The target is a nitroreductase family deazaflavin-dependent oxidoreductase from Alphaproteobacteria.

Target sequence: MSTPKFDDIPKDINALIAAHIKQYLTDPEAAHMWDARPVGLPGEATTLLLTTIGRKSGEPRHVPLLYVDDGDGYLIIGSKGGNVDHPVWFLNLQANPECEIRVGAPPIKARARVLEGDERARAWKKITDLHHVYAKYQARADRQIPVVRLEPIKE

Starting minibinder sequence: SKLDDFKIKEMKKIFKEQPKDAEALWNFLIDVADEKDDEGLIKILKDLKAKGASKEEIAKSFVDYVKKNGLVEKIAKAVFDKGKDAIN

In silico complex, binder last:
């Protein structure tokens, strides 16, 4: 079993992401497990679809993300593969922390919380123990990679 | 410039690689416009969506705006990096 090269972004990644968004919007159960080899993981991983509000456009913006379960919440990471800039979905959440998530299921409302201090440190250790690649991304980044906890809103 | 022409050509290749439906390209480009806080580009994209513009019309209008406003380098970088948002 070959492991794809971790530092390269495949030329077709934009098409793969667009297709995954479409699948998540029409069949979230089928979209939940995703072949993450194009983004440097060894196989399939669980994903959620995050829907944020564009901070300038006001339009809903969808992005499929890998996540780590954290009790009644979900951890997502703003690594952007170690890029110098934060991902757009993080900027959108900073402007409006209310969002929707699809975790292999129809959408639910959630609120994003950026983890800090000891809480962030514990989450980061949990994440990197599961997925060593994030330590490599942090070594490449000139910024502290944010850890965000998505917390379902009770109604 | 020759550098701008090359960057435009590369952006067009990425646009062609998007799924056939116009909505996919629109979603790709509105994210770029949000990232760069370009209100004029956001307005153009919203108007194109409202009138049901084709994928080809969306691509052309986007490129025309970017060229006219001297934004090729800034916007091309955002287009080339867009897929990295999903690498978390």

All structures and outcomes here are computed predictions, not measurements.

Trial 1 puts phenylalanine in place of the binder's Lys82 and leucine in place of Lys84, and predicted affinity falls. Originally, Lys82 only grazes target Asn14, while Lys84 rests against target Ile9 and Lys80. The variant has no reliably modelled pose, and neither edit can be singled out. The starting design remains the template.

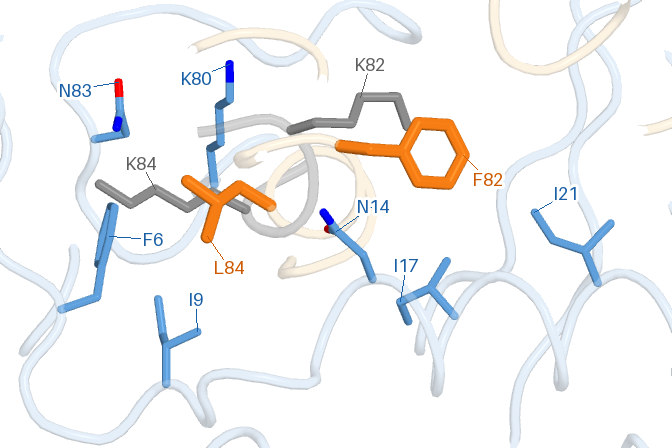
Phenylalanine in place of Lys82 and leucine in place of Lys84 near target Ile9, Asn14 and Lys80, with old side chains gray, new ones orange and target residues blue. Here and below, any dashes link polar atoms that lie close in one sampled model; the text goes by what most predictions agree on, which may be fewer bonds.

With asparagine in place of Asp34 and glycine in place of Ala86, trial 2 underperforms in silico. Binder Asp34 hydrogen-bonds with the target's Arg55–Ser57 loop, and Ala86 touches target Ile17. The new pose is uncertain. Losing a negative charge beside a basic loop could be costly, as could a more flexible tail. The template stands.

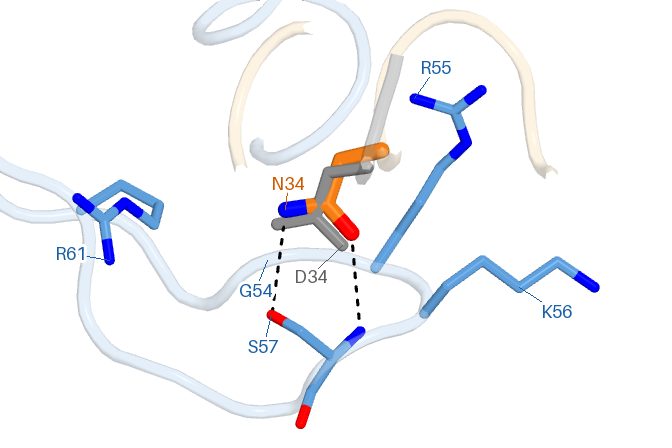
Asparagine in place of Asp34, beside target Arg55, Lys56 and Ser57.

Trial 3 has leucine in place of Asn88, the binder's last residue, and predicted binding is much stronger. Asparagine lies against target Leu65 and hydrogen-bonds to Leu66 and Tyr134. Leucine instead settles against target Val39 and Tyr137, with backbone hydrogen bonds to Ser79 and Tyr134. Neighbouring binder Ile87 shifts onto target Trp34, Pro64 and Leu66. A nonpolar side chain probably suits these hydrophobic surroundings and reseats the tail. This design becomes the template.

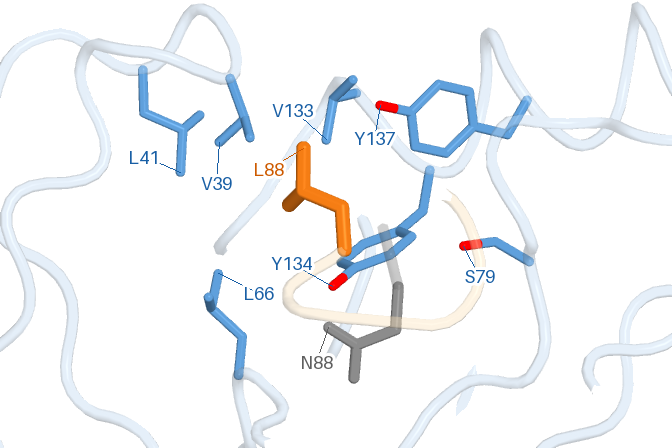
Leucine in place of Asn88, among target Val39, Ser79, Tyr134 and Tyr137.

In trial 4, with arginine in place of Lys46 and valine in place of Ile87, predicted affinity is lower. Arginine keeps the hydrogen bond to target Ser57 and forms a salt bridge with Glu59. The shorter valine touches target Ile17 and Trp34 but loses isoleucine's packing and backbone pairing with Pro64 and Leu66. That loss may outweigh the salt bridge, though the edits are not tested separately. Neither is kept.

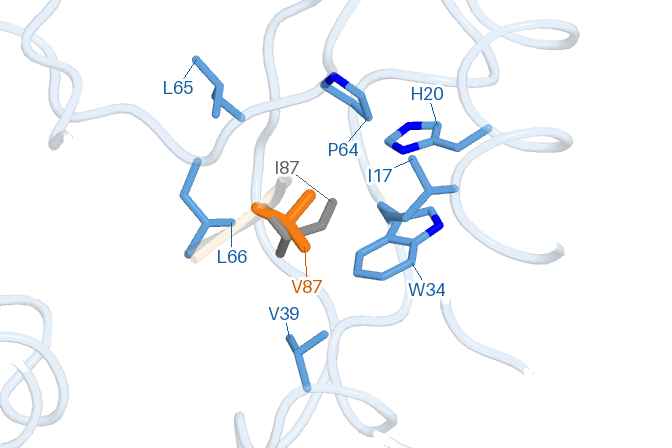
Valine in place of Ile87, near target Ile17, Trp34, Pro64 and Leu66.

Trial 5 combines tyrosine in place of Gly83 with asparagine in place of Leu88, and is predicted to be strongly deleterious. Binder Gly83 makes a backbone hydrogen bond to target Asn14, where a ring might not fit, and asparagine undoes the earlier gain. With no dependable pose, their shares are unclear. The template is unchanged.

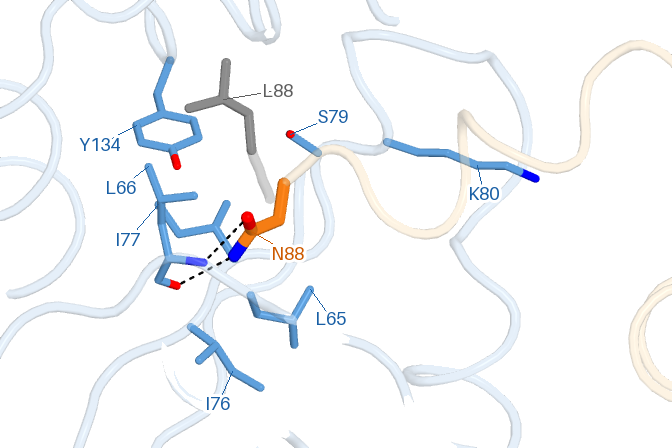
Asparagine in place of Leu88, near target Leu65, Ser79 and Tyr134.

Leucine in place of Lys7, in trial 6, makes predicted affinity fall sharply. Neither side chain, in the binder's first helix, has a lasting contact with the target. Elsewhere, binder Asp31 leaves target Val88 and binder Asp85 gains a hydrogen bond to it, which hardly explains the drop. The template retains lysine.

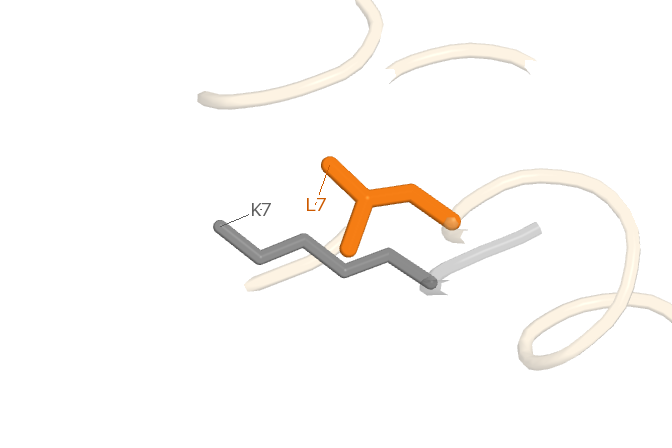
Leucine in place of Lys7, with no target residue close enough to draw.

Trial 7, methionine in place of Leu88, is predicted to be neutral. Methionine preserves the packing on target Val39 and Tyr137. It exchanges the hydrogen bond to Tyr134 for one to Gly81, while binder Ile87 loses its backbone pairing with target Leu66. The site seems to accept either hydrophobic side chain, and leucine stays.

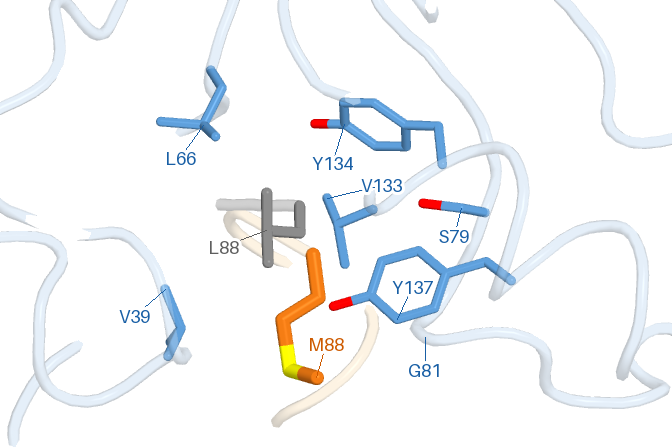
Methionine in place of Leu88, among target Val39, Gly81 and Tyr137.

With glutamate in place of Leu88, in trial 8, predicted binding is far weaker. No trustworthy pose emerges. Burying a carboxylate where leucine meets target Val39 and Tyr137 would mean stripping away its water, a likely penalty consistent with the preference for leucine or methionine over asparagine. The template keeps leucine.

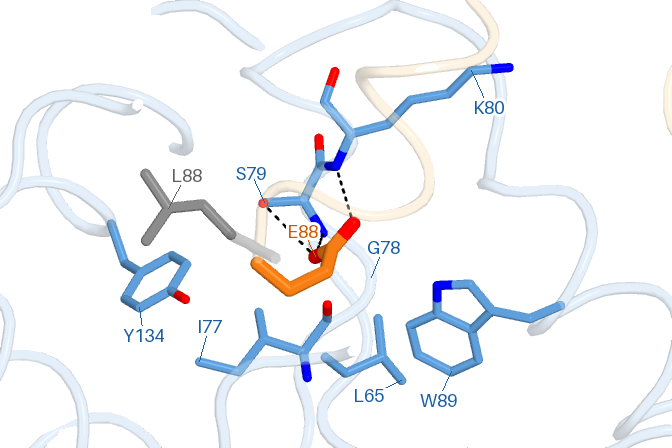
Glutamate in place of Leu88, near target Ser79, Lys80 and Tyr134.

Trial 9 places leucine in place of Asp81 and underperforms badly in silico. This aspartate, in the binder's last helix, hydrogen-bonds to target Asn83, whereas leucine merely brushes Asn83 and Lys80. Binder Ile87 also loses its backbone pairing with target Leu66. The polar contact may help position the tail, and aspartate is retained.

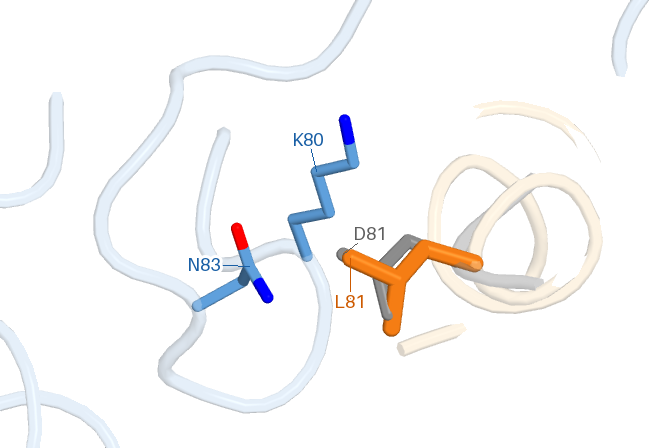
Leucine in place of Asp81, beside target Lys80 and Asn83.

Arginine in place of Lys36 and tyrosine in place of Lys77 give trial 10 a much lower predicted affinity. Binder Lys36 scarcely reaches target Asp85, but Lys77 forms a salt bridge with it, which tyrosine cannot do. That is a plausible cause, although the edits come together and the pose is unresolved. Both are discarded.

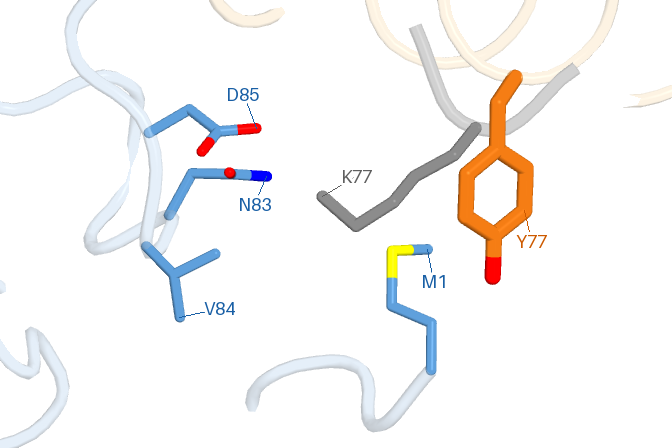
Tyrosine in place of Lys77, near target Asn83, Val84 and Asp85.

Trial 11, with arginine in place of Lys84 and proline in place of Asp85, is predicted to be highly deleterious. Binder Lys84 leans on target Lys80. Binder Asp85 forms a salt bridge with that lysine, touches target Pro87 and makes a backbone hydrogen bond to Trp89. Proline removes the charge and may distort the helix end, but no clear pose is available and arginine could contribute. The template stands.

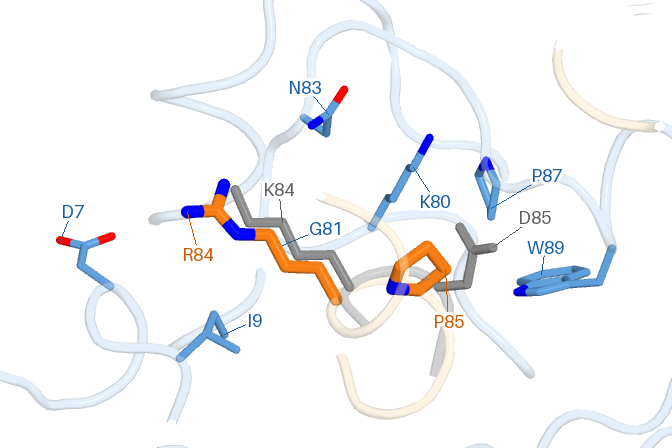
Arginine in place of Lys84 and proline in place of Asp85, near target Lys80, Pro87 and Trp89.

In trial 12, tyrosine in place of Phe28 lowers predicted affinity steeply. Both rings, in the binder's second helix, lie against target Asn14, and tyrosine adds a hydrogen bond to it. Binder Gln18 gains hydrogen bonds to target Lys11 and Asn14, while Pro19 and Asp31 lose packing contacts. These changes do not readily explain the result: extra hydrogen bonds are no guarantee of improvement. Phenylalanine stays.

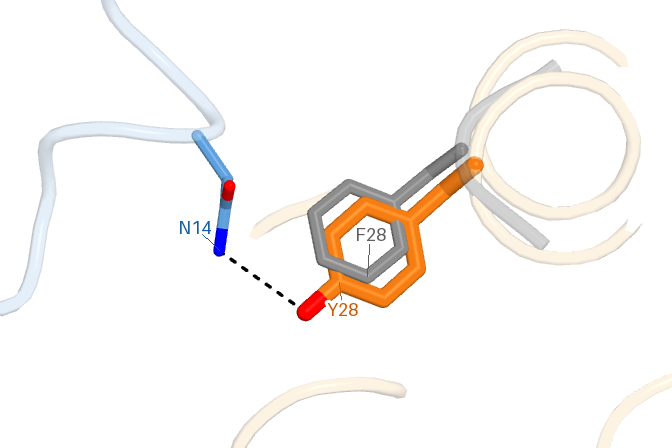
Tyrosine in place of Phe28, beside target Asn14.

Trial 13 pairs glycine in place of Ile42 with alanine in place of Lys77, and predicted binding is much weaker. The edits remove the side chain covering target Lys56 and Ser57 and the charge that pairs with target Asp85. Glycine may also loosen the binder's third helix. The pose is too uncertain to say more, and neither edit is kept.

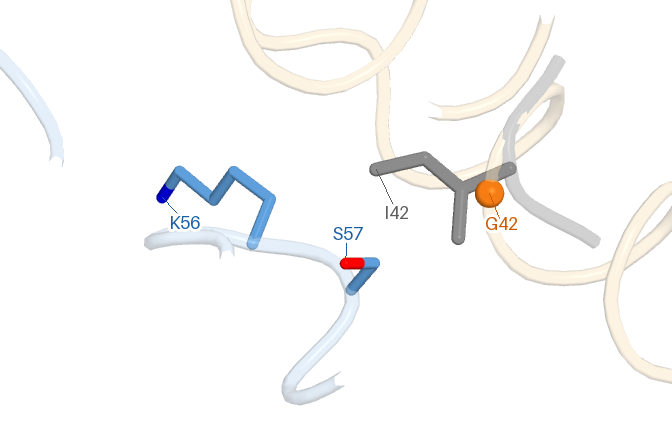
Glycine in place of Ile42, near target Lys56 and Ser57.

With leucine in place of Lys7 and aspartate in place of Ala24, trial 14 outperforms the template in silico. Position 7 still has no steady contact. Where alanine also had none, aspartate forms a salt bridge with target Lys22, and binder Gln18 gains hydrogen bonds to target Lys11 and Asn14. Since Leu7 alone fared poorly on the same template, the rescue points to Asp24, probably through charge pairing. Both edits enter the template.

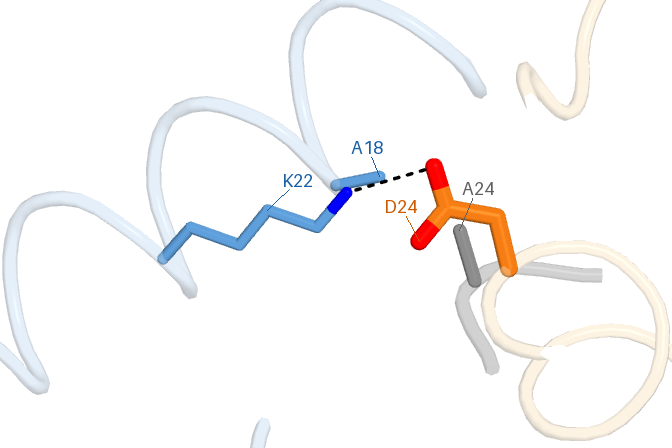
Aspartate in place of Ala24, near target Ala18 and Lys22.

Trial 15 has alanine in place of Asp21, and predicted affinity falls a long way. This binder loop aspartate is only just within reach of target Lys22, and alanine loses touch altogether. The Gln18 hydrogen bonds disappear, though binder Lys49 gains a salt bridge to target Glu59. Asp21 may shape the loop or supply useful negative charge, and it is retained.

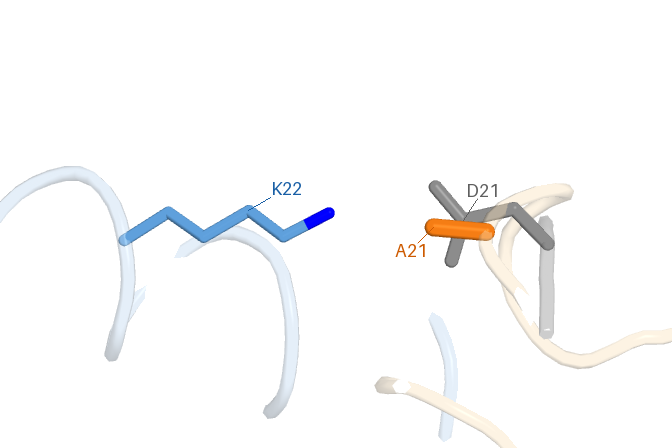
Alanine in place of Asp21, near target Lys22.

In trial 16, with leucine in place of Pro19 and leucine in place of Lys84, predicted affinity rises. Pro19 has no steady contact, and Leu19 only skims target Asn14. Lys84 touches target Lys80, while Leu84 also reaches Ile9. Better nonpolar packing and the removal of a like charge could explain the gain. However, Leu84 is never tested alone and was part of the losing pair in trial 1. Both edits are carried forward.

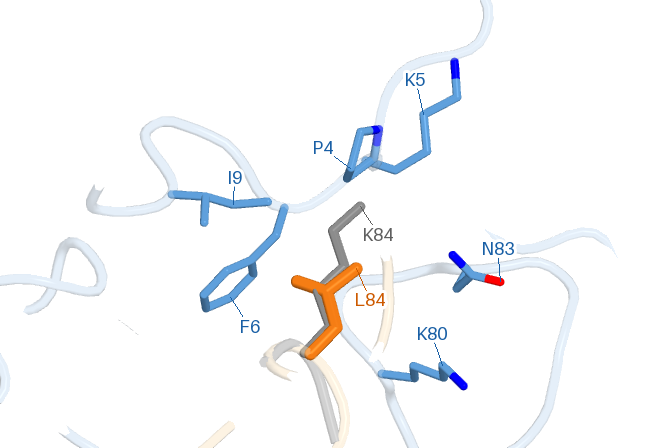
Leucine in place of Lys84, near target Phe6, Ile9 and Lys80.

This design is the best overall. It carries Leu7, Leu19, Asp24, Leu84 and Leu88, and has a confidently modelled interface and far stronger predicted binding than the start.

Final sequence: SKLDDFLIKEMKKIFKEQLKDAEDLWNFLIDVADEKDDEGLIKILKDLKAKGASKEEIAKSFVDYVKKNGLVEKIAKAVFDKGLDAIL

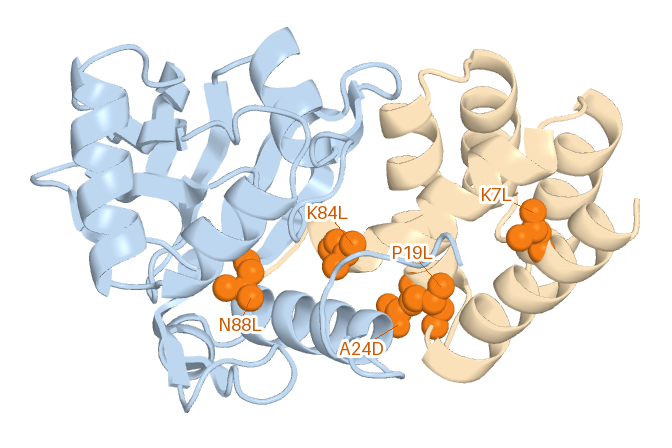
The final complex, with the target pale blue, the binder pale orange and side chains that differ from the start as orange spheres.

Against this target, the predictions favor a hydrophobic tail supported by polar contacts. Binder position 88 does best with leucine or methionine, and in the final design its leucine meets target Phe6, Val39, Leu41, Leu66, Tyr134 and Tyr137. Ile87 packs on target Trp34, Pro64 and Leu66 and pairs backbones with the latter two. Leu84, against target Ile9, is less firmly supported.

Beyond the tail, the predictions favor aspartates at binder positions 21 and 24 near target Lys22, aspartate at 81 facing target Asn83, and phenylalanine at 28. Paired edits suggest, less certainly, keeping binder Asp34 and Ile42 on the target's Arg55–Ser57 loop, binder Lys77 opposite target Asp85, and binder Asp85 opposite target Lys80. The changes to avoid are a polar or acidic residue at 88, tyrosine at 28, leucine at 7 on its own, and stripping the charge from 21 or 81.